Varying a minibinder against a Sulfuricurvum ankyrin

The target, an ankyrin protein from Sulfuricurvum: MRLYKEIGMITIQIFYKFTLIKFKLIRRYIRNGYFNAIKSHNNLKLKRILKLYPQVIKSKNALGLTGLMQAVASRNYDAITLLLQSGIDPNVMDQDGWTAKAWAILMNDHKSLKRLSQISVLTYSLDNKVCGMAIVGIGTILSDKTLPNKLP

The starting binder, 78 residues long: MTEYQKRVVKAVIDYIYLAMKGGADDESAKRFIRSVRFLLDIKPDDMINYAESLPDKEKTKDFLKLAKEVKKELKEEA

The site on the target combines helix residues, including Lys39, Gln70, Ala73, Trp103, Leu106 and Met107, with loop residues, including Leu65, Arg75, Asp94, Asp96 and Trp98. The binder meets it mainly through its first two helices. All structures and binding effects here are model predictions, so experiments might show something different.

Every substitution is in the binder. Each variant is made from, and compared with, the best design so far, called the incumbent.

What happens with p.Arg7Glu and p.Leu39Glu? In helix 1, Arg7 hydrogen-bonds to the backbone of target Met107 and lies near target Arg75. In helix 2, Leu39 rests against target Leu65, Met69, Gln70, Ala73 and Trp103.

Result: The variant ranks far lower, with no reliable placement on the target. Burying a carboxylate in leucine's largely nonpolar pocket is probably costly, though either substitution could contribute.

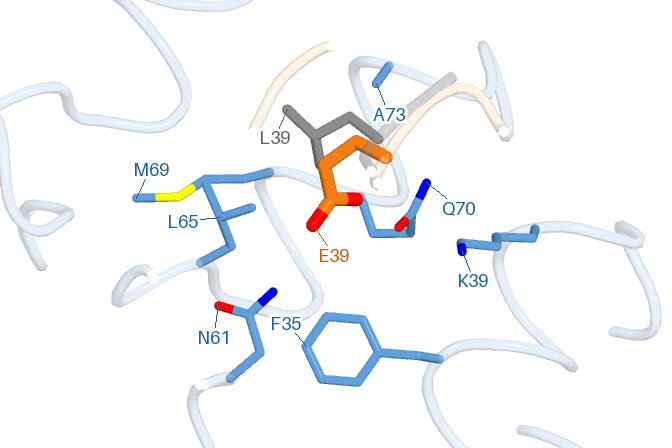
Binder p.Leu39Glu near target Leu65, Met69, Gln70 and Ala73, with the old side chain gray, the new one orange and target residues blue. Throughout, dashed lines are the polar contacts of just the one model drawn; the discussion ignores those that don't recur across predictions.

How does p.Phe32Lys fare? This helix 2 phenylalanine lies against target Trp98, Trp103 and Leu106.

Result: Computed binding goes up, and the variant becomes the incumbent. Lys32 still touches both tryptophans and adds salt bridges to target Asp94 and Asp96. The binder shifts, bringing its Ala11 against target Leu106. Lysine probably suits this spot because its hydrocarbon stem can lie along the rings while its charged tip reaches the acidic loop.

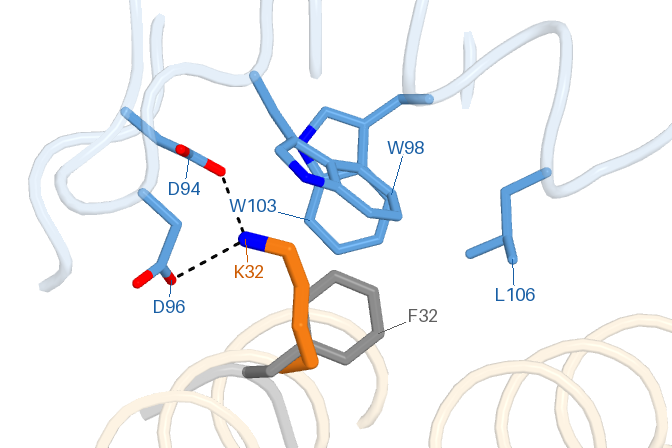
Binder p.Phe32Lys with target Asp94, Asp96, Trp98 and Trp103.

What about p.Val8Glu with p.Lys32Tyr? Val8, in helix 1, touches target Met107, while Lys32 pairs with the target's aspartates.

Result: This pair ranks far worse and yields no dependable bound structure. Tyrosine cannot form salt bridges, and glutamate puts charge beside a nonpolar methionine, so both are plausible causes.

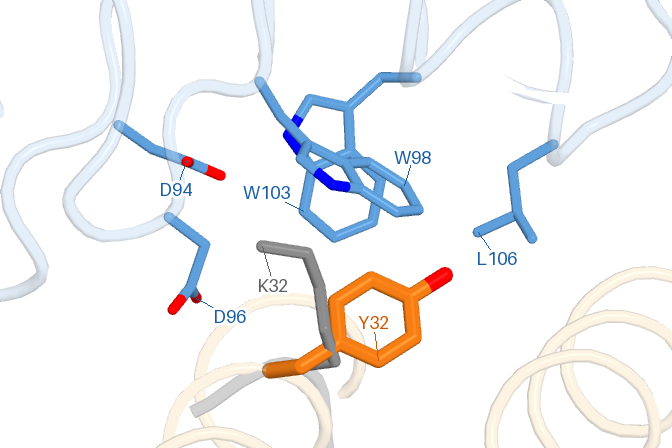
Binder p.Lys32Tyr with target Asp94, Asp96, Trp98 and Trp103.

Do p.Leu18Ile and p.Asp41Glu make a difference? Leu18, in helix 1, has no consistent partner. Asp41, in the loop after helix 2, forms a salt bridge with target Lys39.

Result: The ranking is about level, and the incumbent stays. Ile18 reaches target Ala134 and Ile138, and Glu41 keeps the salt bridge. Both substitutions conserve side-chain chemistry, and the added contacts bring no evident gain.

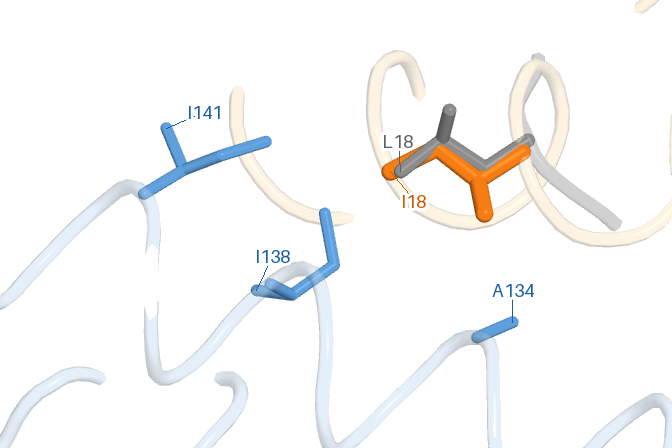
Binder p.Leu18Ile with target Ala134, Ile138 and Ile141.

How do p.Tyr4Trp and p.Leu39His compare with the incumbent? Tyr4, in helix 1, hydrogen-bonds to the backbone of target Ala73 and leans on target Arg75. Leu39 sits between target Leu65, Gln70, Ala73 and Trp103.

Result: They rank much lower, and the binder's position is uncertain. Histidine's polar ring may fit the pocket poorly, and tryptophan may be unable to reproduce tyrosine's hydrogen bond.

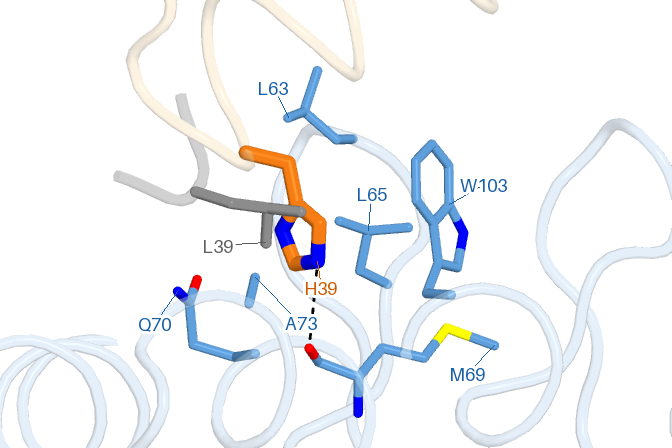
Binder p.Leu39His with target Leu65, Gln70, Ala73 and Trp103.

What does p.Arg34Tyr do? This helix 2 arginine touches target Leu63.

Result: Computed binding is essentially unchanged, so the substitution is not kept. Tyr34 touches the same leucine, while binder Phe38 moves from target Leu63 to target Phe35 and Leu65. Either an arginine stem or an aromatic ring seems adequate here.

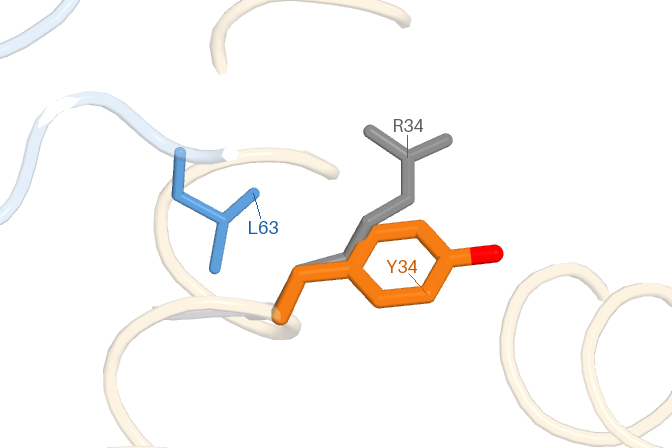
Binder p.Arg34Tyr beside target Leu63.

What follows from p.Arg31Asn with p.Leu39Phe? Arg31, in helix 2, touches target Gln95 and forms a salt bridge with target Asp96. Leu39 occupies the pocket beside target Trp103.

Result: The variant is predicted to bind far more weakly. Asn31 replaces the salt bridge with a hydrogen bond, and Phe39 reaches the pocket's side chains plus target Met69 and Met107. More contact need not mean a better fit: the ring may crowd the pocket, or the lost charge may be responsible.

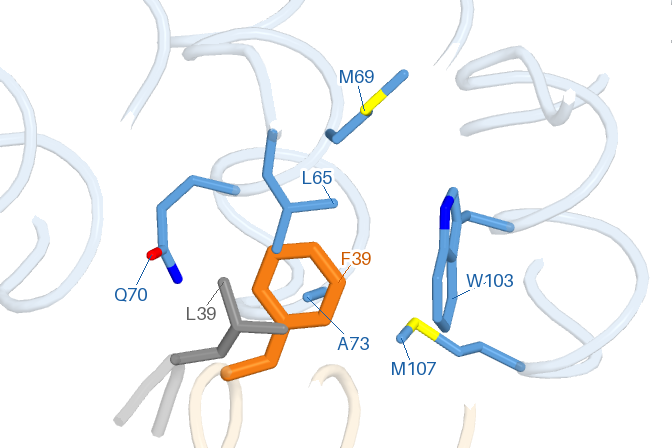
Binder p.Leu39Phe with target Leu65, Met69, Trp103 and Met107.

How do p.Leu39Val and p.Leu40Tyr fare together? These neighbors at the end of helix 2 both touch target Ala73, with Leu39 also reaching target Leu65, Gln70 and Trp103.

Result: The design ranks far worse, and no trustworthy complex emerges. Valine may underfill the pocket and tyrosine may crowd the adjoining surface, but their effects cannot be separated.

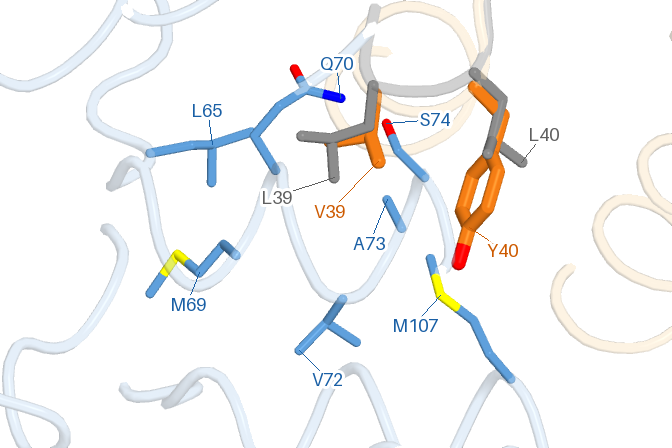
Binder p.Leu39Val and p.Leu40Tyr with target Leu65, Gln70, Ala73 and Met107.

What does p.Leu39Ile do alone? Besides its side-chain contacts with target Leu65, Gln70, Ala73 and Trp103, Leu39 hydrogen-bonds to Gln70 through its backbone.

Result: The substitution is predicted to weaken binding. Ile39 loses Trp103 and the hydrogen bond, and binder Ala11, Arg34 and Phe38 also lose contacts, despite gains at binder Leu18 and Leu40. Isoleucine matches leucine in size but branches nearer the backbone, suggesting that this pocket selects for shape as well as hydrophobicity.

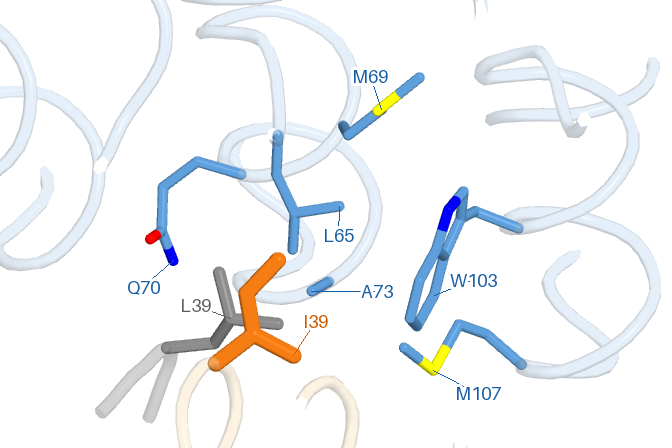
Binder p.Leu39Ile with target Leu65, Gln70, Ala73 and Trp103.

What is the effect of p.Ala11Met and p.Tyr15Glu in helix 1? Ala11 touches target Leu106, and Tyr15 lies against target Trp98 and Leu142.

Result: Computed binding drops sharply. The binder shifts, leaving Met11 just grazing target Leu106 and Glu15 only brushing target Leu106 and Gly137. Losing the aromatic ring, adding bulk at a close approach, or both may unseat the helix.

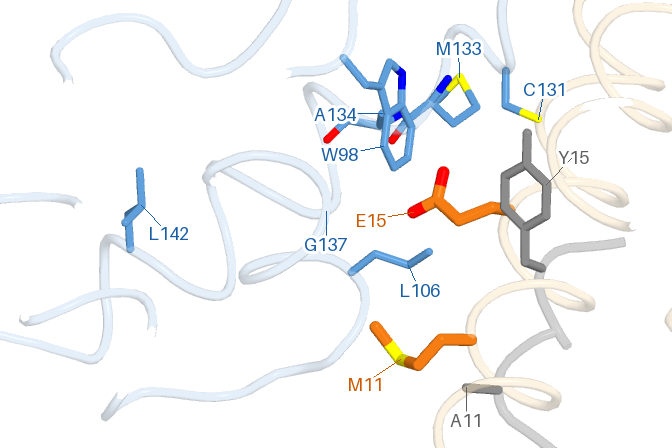
Binder p.Tyr15Glu and p.Ala11Met with target Trp98, Leu106 and Leu142.

What about p.Arg7Ile with p.Ser35Ala? Arg7 bonds to the backbone of target Met107 but sits near the like charge of target Arg75. Ser35, in helix 2, touches target Trp103.

Result: The ranking hardly moves, and the incumbent stands. Ile7 has no lasting target contact, while Ala35 stays against Trp103. Relief of repulsion may offset the lost hydrogen bond, and serine's hydroxyl appears dispensable.

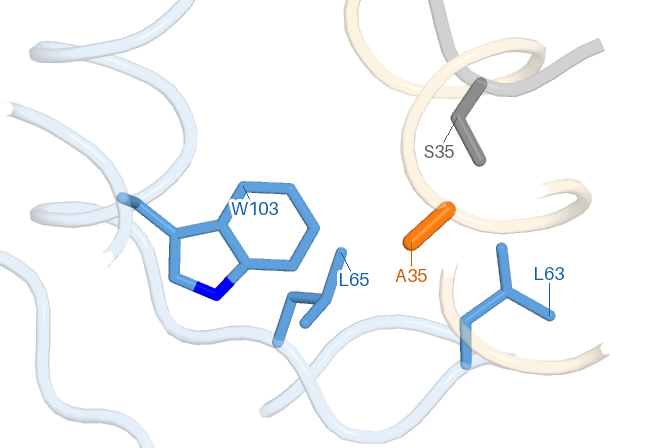
Binder p.Ser35Ala with target Leu63, Leu65 and Trp103.

How does p.Leu18Ile fare alongside p.Leu39Arg? Leu18 makes no regular contact, whereas Leu39 is nestled among target Leu65, Gln70, Ala73 and Trp103.

Result: The variant ranks far lower and cannot be placed with confidence. Since Ile18 was tolerated earlier, the likelier cause is arginine's long, charged side chain in a mostly nonpolar pocket.

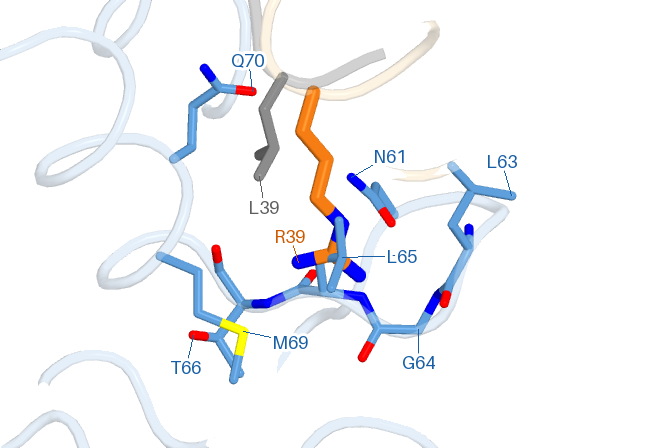
Binder p.Leu39Arg with target Asn61, Leu65, Met69 and Gln70.

What happens with p.Tyr4Gln and p.Gly23Ser? Tyr4 contacts target Arg75 and the backbone of target Ala73. Gly23 sits in a binder loop with no consistent partner.

Result: Predicted binding is much weaker. Gln4 keeps Arg75 but loses the hydrogen bond to Ala73, perhaps because it is too short. Ser23 also stays off the target, yet could strain a loop that relies on glycine's flexibility.

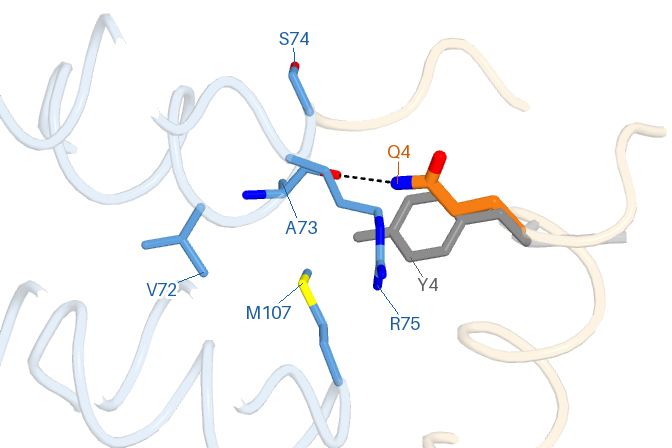
Binder p.Tyr4Gln with target Ala73 and Arg75.

How do p.Val12Leu and p.Lys32Val perform? Val12, in helix 1, touches target Leu106. Lys32 spans target Trp98, Trp103, Asp94 and Asp96.

Result: The pair ranks far worse. Leu12 only skims Leu106, and Val32 retains just Trp98. The missing salt bridges are a likely cause, although the larger residue at position 12 may contribute.

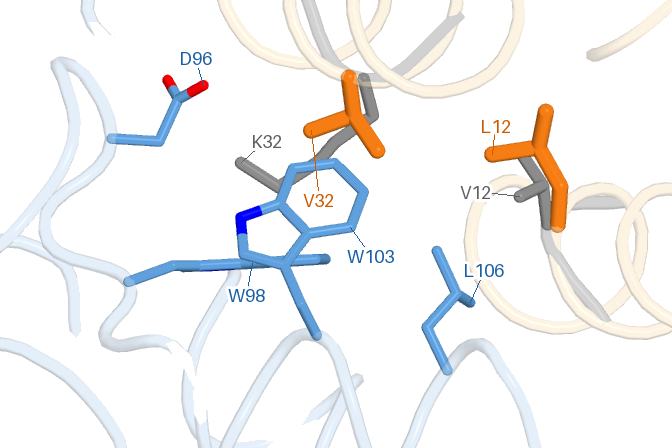
Binder p.Lys32Val and p.Val12Leu with target Asp96, Trp98, Trp103 and Leu106.

What does p.Lys32Leu do by itself? The lysine lies along target Trp98 and Trp103 and pairs with target Asp94 and Asp96.

Result: Computed binding goes down steeply. Leu32 still touches both tryptophans, but the salt bridges vanish and binder Ala11 leaves target Leu106. Together with the phenylalanine, tyrosine and valine comparisons, this suggests that nonpolar contact cannot replace the positive charge.

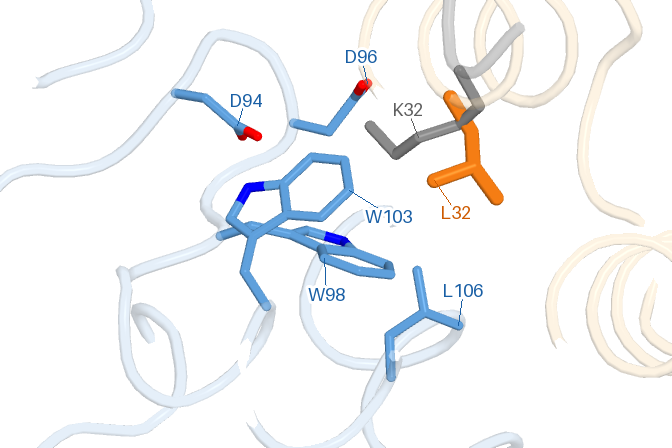
Binder p.Lys32Leu with target Asp94, Asp96, Trp98 and Trp103.

What comes of p.Lys43Ser and p.Glu69Lys? Neither Lys43, in a binder loop, nor Glu69, in helix 4, makes sustained contact with the target.

Result: The variant ranks higher and becomes the incumbent, keeping Lys32. Neither new residue engages the target. Binder Phe38 trades target Leu63 for target Phe35 and Leu65, but the same trade accompanied p.Arg34Tyr without benefit. The contacts do not explain the gain, and neither substitution can be credited alone.

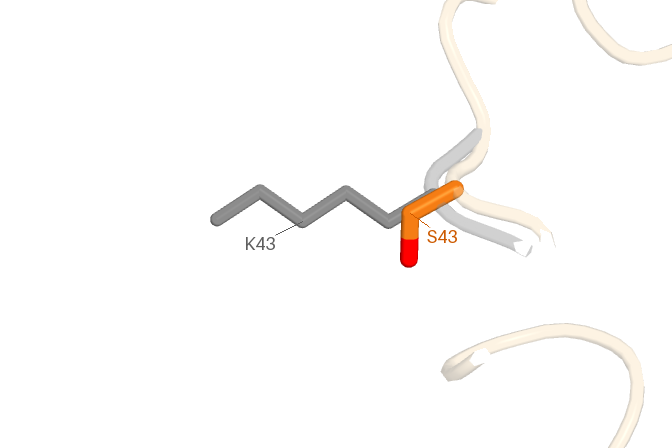
Binder p.Lys43Ser, with no target residue close enough to be drawn.

Does p.Ala24Phe change anything? This loop alanine has no regular partner on the target.

Result: The design ranks about the same and is not retained. Phe24 finds no stable contact either, so its extra nonpolar surface apparently goes unused.

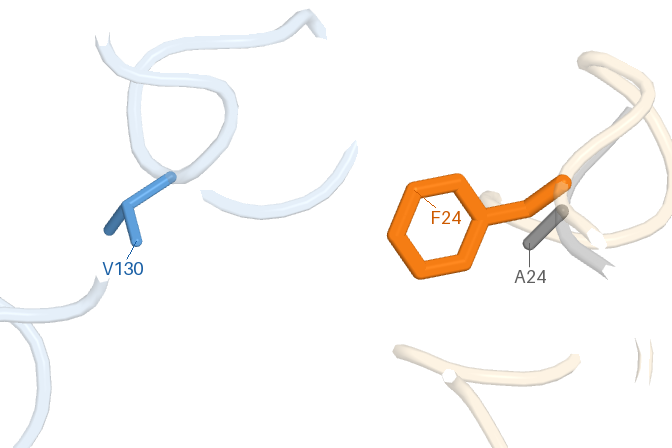
Binder p.Ala24Phe with target Val130.

How does p.Tyr4Arg fare with p.Asp41Glu? Tyr4 contacts target Ala73 and Arg75, and Asp41 pairs with target Lys39.

Result: Computed binding holds about steady, leaving the incumbent in place. Arg4 keeps the backbone hydrogen bond to Ala73 and touches Arg75 despite their like charges. Glu41 preserves the salt bridge, while binder Arg7 loses its hydrogen bonds to target Met107 and Asn108. Both replacements seem able to do their predecessors' jobs.

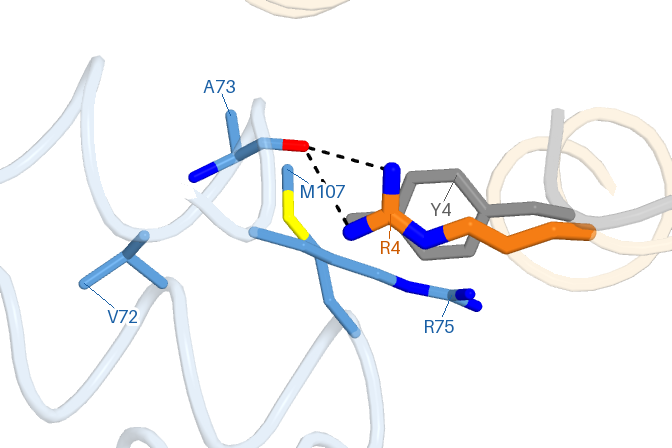
Binder p.Tyr4Arg with target Val72, Ala73, Arg75 and Met107.

And what does p.Tyr4Arg do alone? The tyrosine donates a hydrogen bond to the backbone of target Ala73 and rests on target Arg75.

Result: Its rank is comparable, so Tyr4 stays. Arg4 again keeps both contacts. Given the glutamine variant, reaching that backbone may matter more than having an aromatic ring.

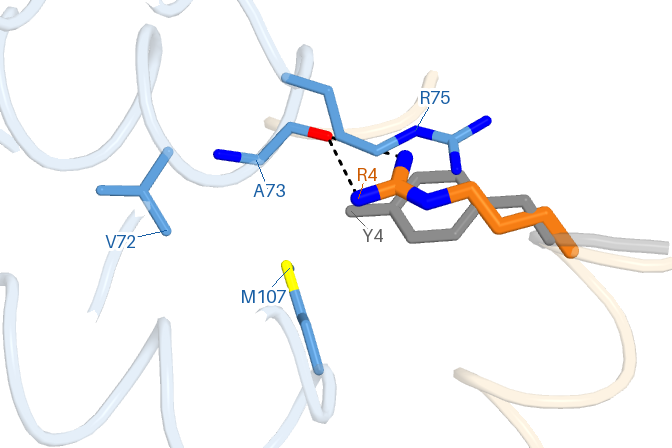
Binder p.Tyr4Arg beside target Ala73 and Arg75.

The best design carries p.Phe32Lys, p.Lys43Ser and p.Glu69Lys. It ranks far better than the start, and its interface is predicted with confidence.

Its sequence: MTEYQKRVVKAVIDYIYLAMKGGADDESAKRKIRSVRFLLDISPDDMINYAESLPDKEKTKDFLKLAKKVKKELKEEA

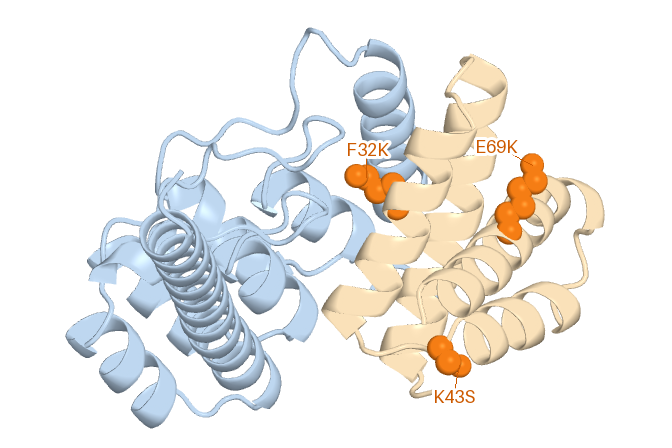
The final complex, with the target pale blue, the binder pale orange and side chains that differ from the start as orange spheres.

The predictions favor a binder anchored by two helix 2 residues. Position 32 needs a long, positive side chain, here lysine, that crosses target Trp98 and Trp103 to reach Asp94 and Asp96. Position 39 favors leucine in the pocket formed by target Leu65, Gln70, Ala73 and Trp103. Every variant replacing it ranks lower, though only isoleucine is tested alone.

Around these anchors, the predictions support a long hydrogen-bond donor at binder position 4, a small residue at 35 and an acid at 41 facing target Lys39. Binder Val8, Ala11, Val12, Tyr15 and Arg31 are sensible to keep, although the evidence comes from paired substitutions. Binder positions 7, 18, 24 and 34 appear more tolerant, and Ser43 and Lys69 are favored together for reasons that remain unclear. Above all, the predictions argue against removing the charge at 32 or putting charged, aromatic or differently branched side chains at 39.